A hydrophobic patch with charged edges poses a double problem: a binder must cover its nonpolar side chains closely enough to displace water, without burying an unpaired charge. The site on this target, a DUF7793 domain-containing protein from Flavobacterium, was such a patch, and the binder was a nanobody. All structures and binding effects reported here were predicted, and none were measured.

Target sequence: MTELENEFIRFWIVDGILYSKFKREVNFDLDIIKKLIETRHAISNNVNQYWCYDVKEANEFPKECRDYADIHGQDFLFACALVINSHIQKFLFNTFLKLKKSKIPFQAFTDNEKAMEWLMEIKAKNES

Starting nanobody, numbered sequentially rather than by an antibody scheme: EVQLVESGGGLVQAGGSLRLSCVASGILVEDNIVAWYRQPPGNERDWVATIIADKPEYADSVKGRFTVSRDNAKNTLYLQMNSLEPEDTATYYCWDLWTKIWGQGTLVTVSS

Folding the sequences together gives this model.
């Protein structure tokens, strides 16, 4: 399976990178974060992914969703590049990610090409 | 509705001090990442200070002079600004990472 979507997000795999794009603006609640993780796990099919996670259409991410994602959101991942629309957000996200000490490499970018390059570097290292 | 409201700005002499407040509603400051930014006249907004995982972080230009803190009971983020310089003149804003909401800003003017 190389493509899967639900009512608010589309996932697809190209050249060993998992991409996603929200189909509309999203304010997260528990139902949405649960469905997102479930759909990502389904397309992952027990294979760890390099995820280019575009969050430009995601607005609110409340604490209960953050807590849920901390527990359930890192399975089946080698790395995640978070693609955001603002240099203001990028600095704080990267500072937060550094202090959070994720199980996997996790980094924010404002440029899709740089996010892909970073994921490809990790992938090349892991597969060599 | 999420709101962030800054206050405490004003005119101060170089070498002086001010304390800014950012009162939040619709979110808890302790559950979010609320940061101080500033916009000098005619310039872009620059990050100043924030608290992440109970640890304060500062821009190099303000280290040792500014202190960020919060009062969870008042749902308020503070910025204590000491040894103020004319280069600190700016509109000061608070901003929340998770909701992307800006406050209205409070003007700080430092005269020589």
């Amino acid at each position: 399976m190389t493509e899967l979507e639900n009512e608010f997000i589309r996932f697809w795999i190209v050249d060993g990178i998992l991409y996603s794009k929200f189909k509309r603006e999203v304010n997260f609640d528990l139902d949405i974060i649960k469905k997102l993780i479930e759909t990502r796990h389904a397309i992952s099919n027990n294979v760890n992914q390099y995820w280019c996670y575009d969050v430009k259409e995601a607005n609110e991410f409340p604490k209960e969703c953050r807590d849920y994602a901390d527990i359930h959101g890192q399975d089946f991942l080698f790395a995640c590049a978070l693609v955001i629309n603002s240099h203001i957000q990028k600095f704080l996200f990267n500072t937060f990610l550094k202090l959070k000490k994720s199980k996997i490499p996790f980094q924010a970018f404002t440029d899709n090409e740089k996010a892909m390059e970073w994921l490809m570097e990790i992938k090349a290292k892991n597969e060599s | 509705e999420v709101q962030l409201v800054e206050s405490g700005g004003g005119l101060v002499q170089a070498g002086g001090s001010l304390r800014l407040s950012c009162v939040a509603s619709g979110i808890l400051v302790e559950d979010n990442i609320v940061a101080w930014y500033r916009q000098p006249p005619g310039n872009e907004r620059d990050w100043v200070a924030t608290i992440i995982a109970d640890k304060p972080e500062y821009a190099d230009s303000v280290k040792g002079r500014f202190t960020v803190s919060r009062d969870n009971a008042k749902n308020t983020l503070y910025l204590q600004m000491n040894s103020l310089e004319p280069e600190d003149t700016a509109t000061y804003y608070c901003w929340d990472l998770w909701t992307k909401i800006w406050g209205q800003g409070t003007l700080v003017t430092v005269s020589s």

The target presented a helical face of Ile88, Gln89, Phe91, Leu92, Phe93, Thr95, Phe96, Leu99 and Lys100, alongside helical Lys63 and Arg66 and a loop from Ala58 to Phe61. The nanobody met it with its three binding loops (CDR1 to CDR3) and part of its framework. Each candidate carried one replacement in the current lead, initially the starting design.

## Candidate 1: position 33

With isoleucine 33 to phenylalanine in place, the target was predicted to be engaged far worse than by the current lead. In CDR1, Ile33 had packed against target Phe96. The variant yielded no reliable bound arrangement, so its contacts could not be read, and the replacement was dropped.

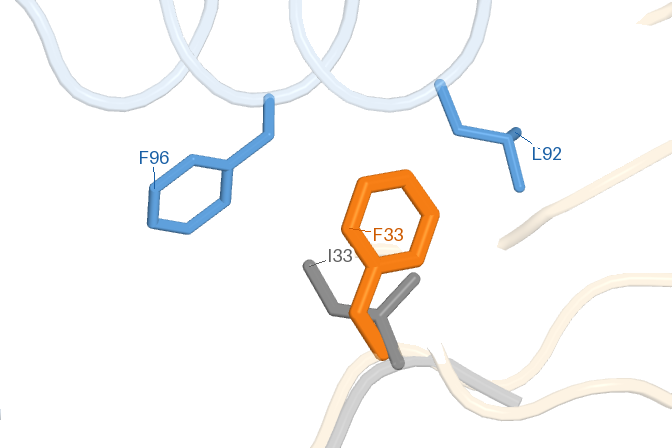
Isoleucine 33 to phenylalanine near target Leu92 and Phe96, with the old side chain gray, the new one orange and target residues blue. In every panel, a dashed line is a polar contact in that particular model; the text follows the consensus of the predictions, so the two can differ.

## Candidate 2: position 32

For asparagine 32 to glutamine, computed binding stayed about where it was. This CDR1 asparagine had only grazed target Arg66, and the longer glutamine hydrogen-bonded to it. The bond may have gained little over bonding to water, and the lead stood.

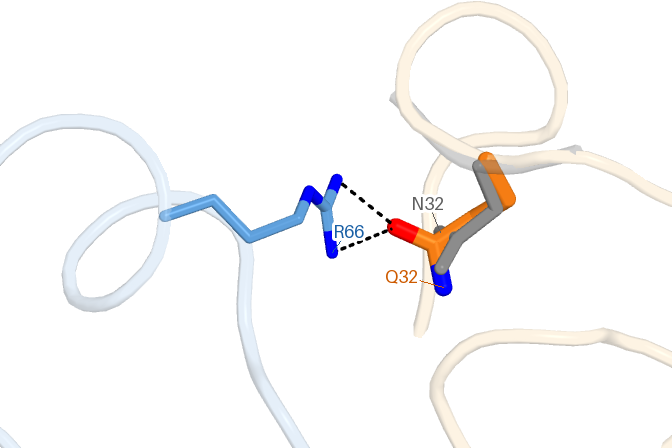
Asparagine 32 to glutamine, with target Arg66.

## Candidate 3: position 55

The lysine 55 to leucine variant was expected to bind more tightly, and became the current lead. In CDR2, Lys55 had made no lasting contact, and leucine merely brushed target Thr95. Binder Trp47, Ile52 and Glu57 gained packing on target Ile88, Leu92 and Phe91 respectively, while binder Trp95 lost target Leu92. The benefit may have been indirect, with an uncharged side chain letting the loop settle against the nonpolar face.

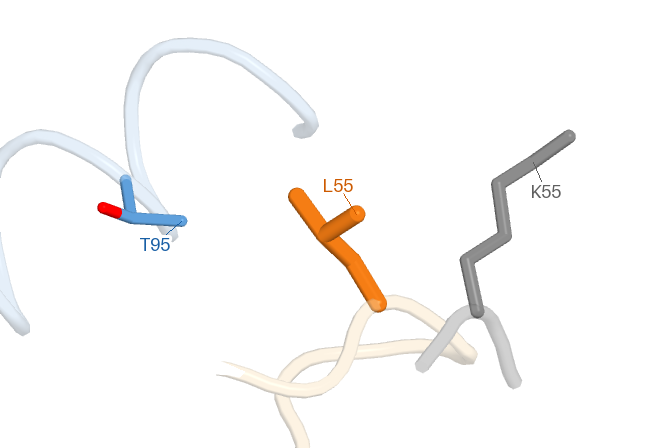
Lysine 55 to leucine, with target Thr95.

## Candidate 4: position 57

Glutamate 57 to tyrosine probably left predicted binding about as tight as before. The CDR2 side chain traded target Phe91 for Thr95. Binder Ile52 lost target Leu92, while binder Trp95 regained it and binder Thr99 picked up target Glu60. These exchanges seemed to cancel, and glutamate stayed.

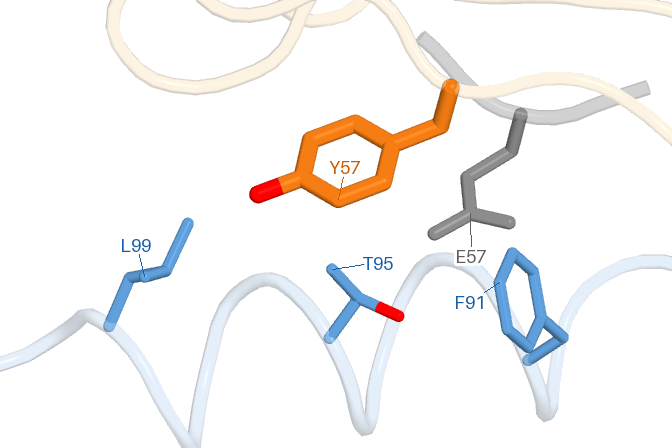
Glutamate 57 to tyrosine, with target Phe91, Thr95 and Leu99.

## Candidate 5: position 32

The asparagine 32 to tyrosine mutant looked like a wash in the predictions. In place of a glancing contact with target Arg66, tyrosine hydrogen-bonded to the backbone of target Lys63, while the packing changes seen with binder Leu55 were reversed. Again a new hydrogen bond here brought no net gain, and asparagine remained.

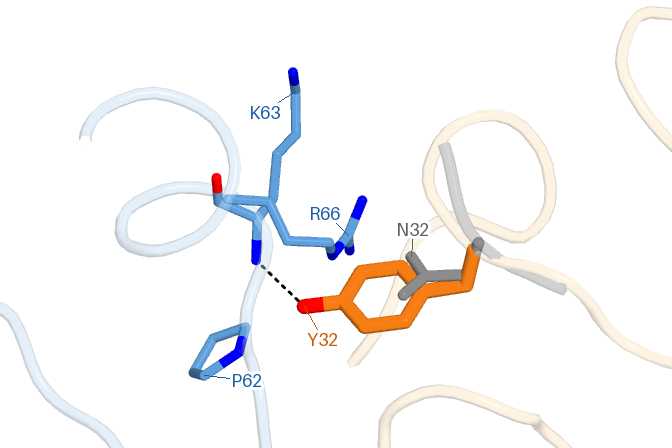
Asparagine 32 to tyrosine, with target Pro62, Lys63 and Arg66.

## Candidate 6: position 98

When tryptophan 98 to tyrosine was made, modelled binding fell sharply. In CDR3, Trp98 had packed against target Phe61, Arg66, Phe93 and Phe96, with a backbone-to-backbone hydrogen bond to Phe61. Tyrosine kept everything but Phe96, suggesting that a single ring could not span this aromatic cluster. New contacts from binder Asn32, Ala53 and Glu57 did not compensate, and tryptophan was retained.

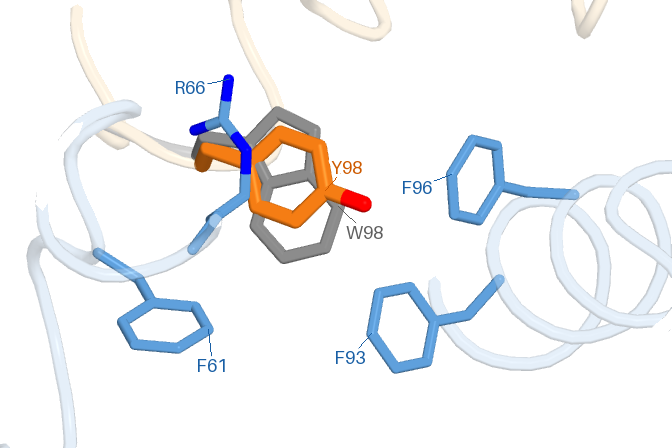
Tryptophan 98 to tyrosine, with target Phe61, Arg66, Phe93 and Phe96.

## Candidate 7: position 98

With tryptophan 98 to methionine, predicted engagement was worse than for the current lead, which stood. Methionine preserved the backbone bond and reached target Arg66, Phe93 and Phe96, but no longer packed on Phe61. Each substitute had given up a target phenylalanine, so the breadth of tryptophan's double ring appeared to matter.

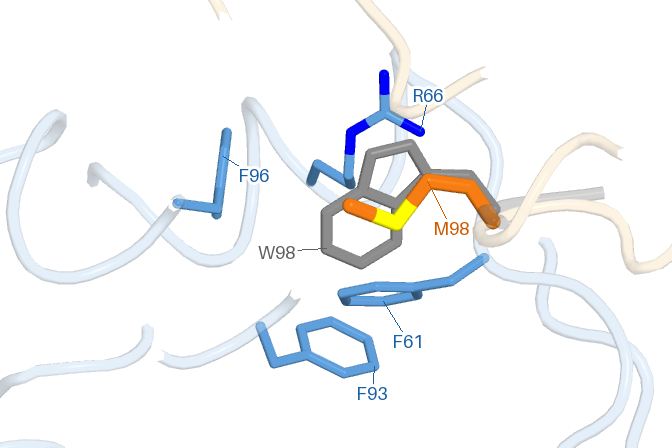
Tryptophan 98 to methionine, with target Phe61, Arg66, Phe93 and Phe96.

## Candidate 8: position 33

As for isoleucine 33 to tryptophan, computed binding got worse, and the replacement was set aside. Tryptophan added target Leu92 and Phe93 to the existing Phe96 contact, but binder Trp98 lost target Phe96 and binder Ile52 lost target Leu99. The large ring seemed to gain its contacts at its neighbors' expense.

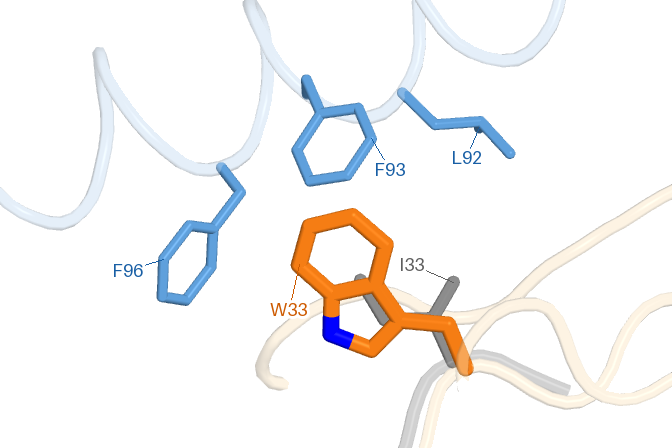
Isoleucine 33 to tryptophan, with target Leu92, Phe93 and Phe96.

## Candidate 9: position 31

The aspartate 31 to serine variant was expected to bind far less tightly than the current lead, and was dropped. Both residues, in CDR1, packed on target Lys63 and made a backbone hydrogen bond to target Arg66. Only the packing of binder Lys100 on target Asn59 disappeared, which hardly explained the drop. Losing a negative charge beside two positive target residues was a plausible cause.

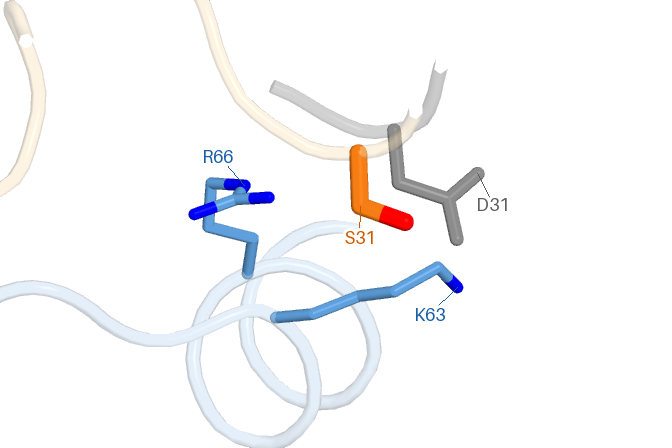
Aspartate 31 to serine, with target Lys63 and Arg66.

## Candidate 10: position 101

Isoleucine 101 to methionine probably left modelled binding much as it was. Neither side chain at this CDR3 position touched the target consistently, and the lead was unchanged.

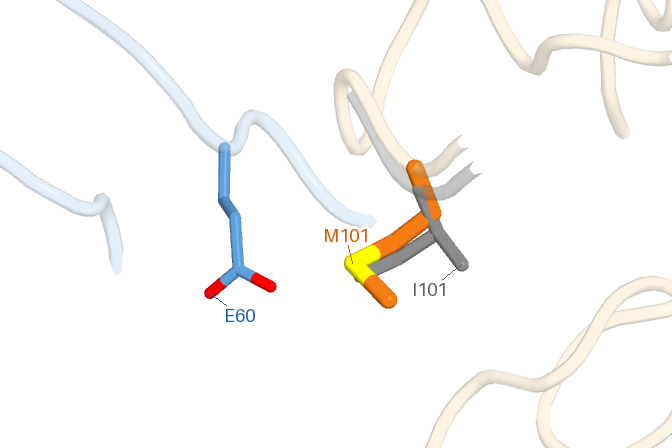
Isoleucine 101 to methionine, with target Glu60.

## Candidate 11: position 33

The isoleucine 33 to valine mutant looked like a step backward in predicted binding. Valine kept target Phe96 and added Leu92, but binder Trp47, Ile52 and Glu57 lost the packing gained with Leu55. With both larger and smaller residues faring worse, the position appeared to need isoleucine's particular shape, and it was kept.

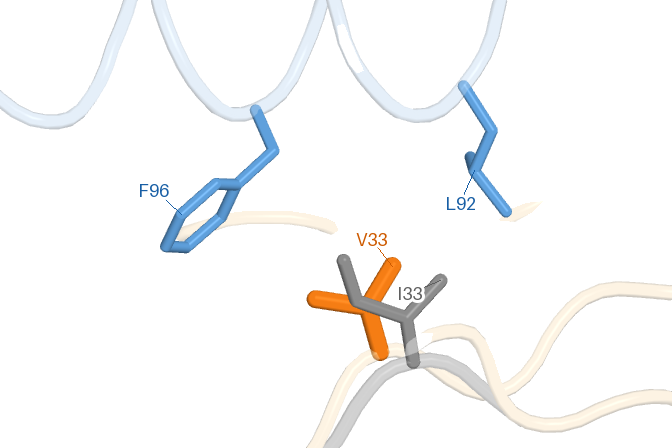
Isoleucine 33 to valine, with target Leu92 and Phe96.

## Candidate 12: position 53

On making alanine 53 to phenylalanine, computed binding rose greatly, and this candidate became the current lead. In CDR2, Ala53 had scarcely reached target Leu99. Phenylalanine packed against both Leu99 and Phe96 of the target, and binder Asn32 gained a hydrogen bond to target Arg66. The ring probably covered nonpolar surface that a methyl group had left open, and it cost no neighbor a contact.

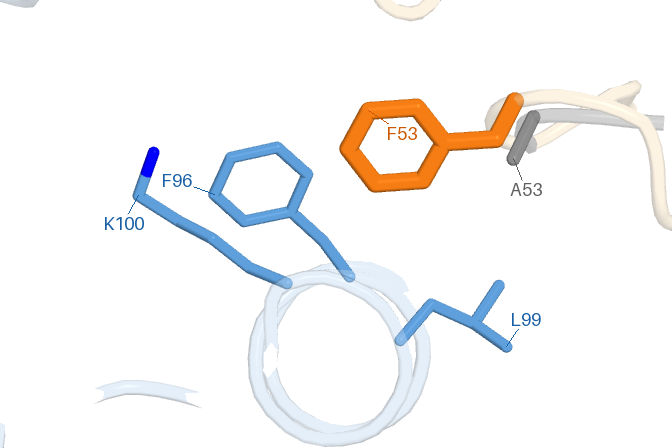
Alanine 53 to phenylalanine, with target Phe96, Leu99 and Lys100.

## Candidate 13: position 57

With glutamate 57 to tyrosine now added to the Phe53 lead, the target was predicted to be engaged less well. Tyrosine left target Phe91 for Thr95 and Leu99. Some packing appeared elsewhere, but binder Asn32, Trp47 and Ile52 lost target Arg66, Ile88 and Leu92 respectively. A replacement that had been neutral earlier was rejected here, suggesting that its effect depended on the surrounding loop.

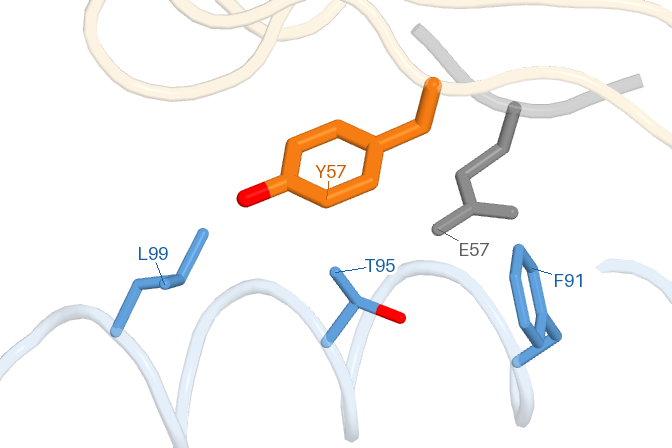
Glutamate 57 to tyrosine, with target Phe91, Thr95 and Leu99.

## Candidate 14: position 95

When it came to tryptophan 95 to leucine, modelled binding got much worse. In CDR3, Trp95 had packed on target Gln89, which leucine hardly reached. Despite gains elsewhere, binder Trp47 lost target Phe91 and binder Ile52 lost target Leu99. The large ring may have supported the seating of the whole interface, and it stayed.

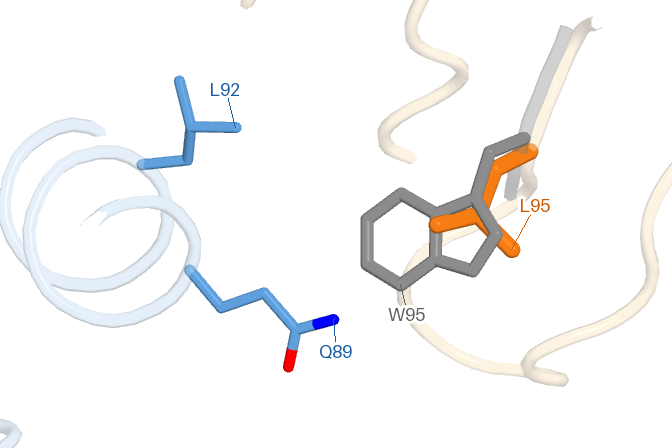
Tryptophan 95 to leucine, with target Gln89 and Leu92.

## Candidate 15: position 97

The leucine 97 to phenylalanine variant was expected to bind about as well as the current lead. Both CDR3 side chains packed on target Gln89 and Phe93, and binder Lys100 gained a hydrogen bond to that glutamine. Either hydrophobic shape seemed adequate, and leucine was carried forward.

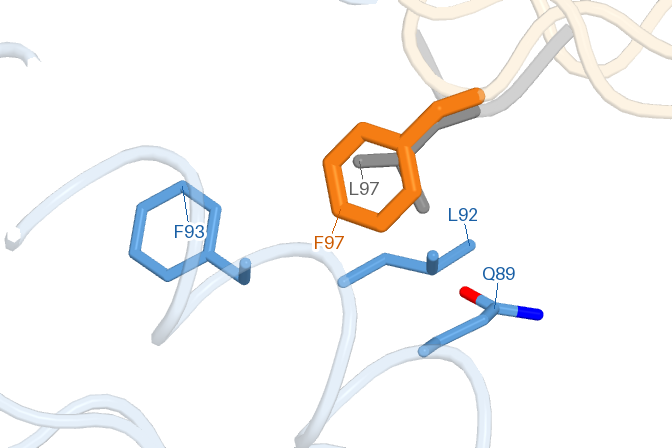
Leucine 97 to phenylalanine, with target Gln89, Leu92 and Phe93.

## Candidate 16: position 52

Isoleucine 52 to lysine left the binder with far weaker predicted binding, and was discarded. In CDR2, Ile52 had sat against target Leu92, Thr95, Phe96 and Leu99. No dependable complex emerged with lysine, probably because burying a charge on this largely nonpolar surface was too costly.

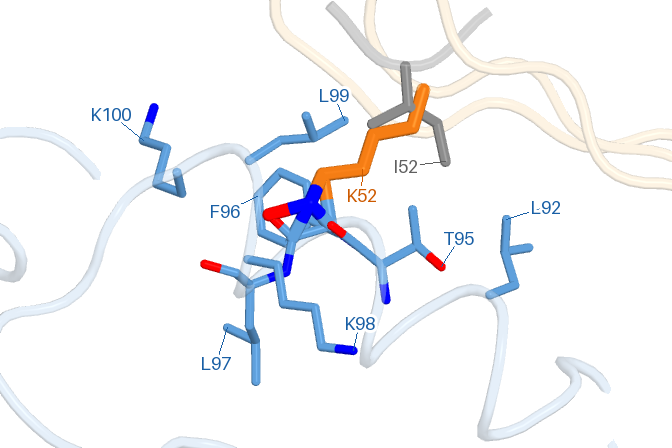
Isoleucine 52 to lysine, with target residues including Leu92, Thr95, Phe96 and Leu99.

## Candidate 17: position 99

The threonine 99 to asparagine mutant looked like a setback in the modelling, so the lead stood. In CDR3, threonine had grazed target Glu60, and asparagine grazed both Glu60 and Pro62. Binder Phe53 also gained packing on target Lys100. These contacts did not explain the decline.

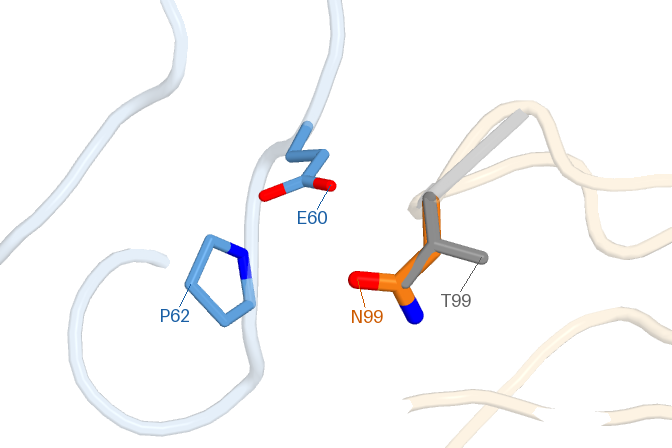
Threonine 99 to asparagine, with target Glu60 and Pro62.

## Candidate 18: position 31

Making aspartate 31 to tryptophan sent predicted binding down, and aspartate was kept. The packing on target Lys63 and the backbone bond to target Arg66 both survived. A small and a large neutral residue had now each done worse with these contacts intact, which pointed toward charge as the useful property.

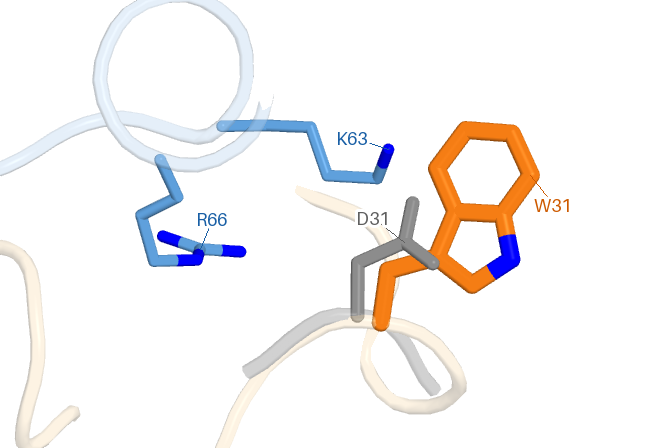
Aspartate 31 to tryptophan, with target Lys63 and Arg66.

## Candidate 19: position 57

With glutamate 57 to leucine in place, the target was predicted to be engaged better than by the current lead, and the replacement was adopted. Leucine retained target Phe91 and added Thr95, whereas tyrosine had given up Phe91 both times. A compact nonpolar side chain apparently bridged the two while removing a charge from the hydrophobic face.

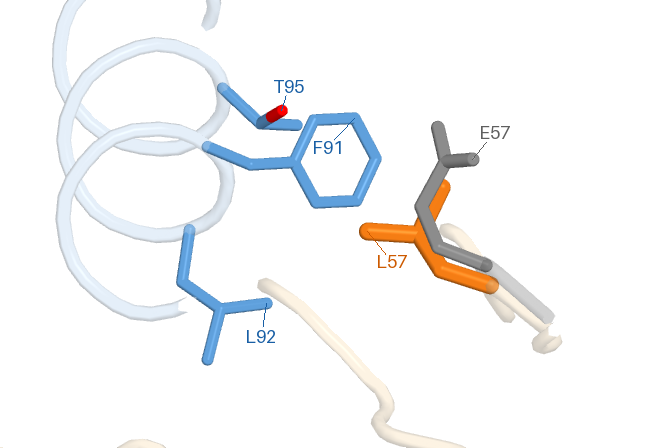
Glutamate 57 to leucine, with target Phe91, Leu92 and Thr95.

## The resulting design

Candidate 19 was the best overall, with a confidently modelled interface and far better predicted binding than the start. It carried lysine 55 to leucine, alanine 53 to phenylalanine and glutamate 57 to leucine, all in CDR2. In this complex, binder Leu55 packed on target Leu99.

Final sequence: EVQLVESGGGLVQAGGSLRLSCVASGILVEDNIVAWYRQPPGNERDWVATIIFDLPLYADSVKGRFTVSRDNAKNTLYLQMNSLEPEDTATYYCWDLWTKIWGQGTLVTVSS

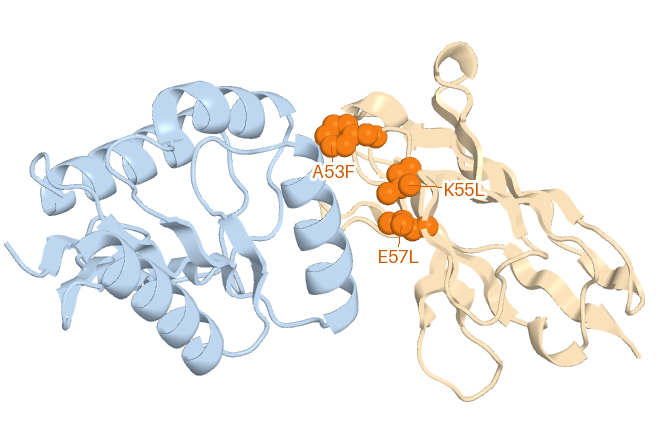
The final complex, with the target pale blue, the binder pale orange and side chains that differ from the start as orange spheres.

The predictions favored a nonpolar CDR2 covering the target's helical face from Phe91 to Leu99: isoleucine at binder position 52, phenylalanine at 53 and leucines at 55 and 57. Binder Trp47 and Thr50, never varied, also lay against that face. The predictions further favored keeping binder Trp98 across the target's phenylalanine cluster, Trp95 against target Gln89, Ile33 against target Phe96, and the negative Asp31 beside target Lys63 and Arg66. Binder position 97 accepted either hydrophobic residue tried, and the replacements at 32 and 101 made little difference.

The predictions disfavored a charge at binder position 52, shrinking either CDR3 tryptophan, resizing Ile33, neutralizing Asp31 and placing asparagine at 99. Added bulk appeared to pay where it covered open nonpolar target surface without displacing a neighbor.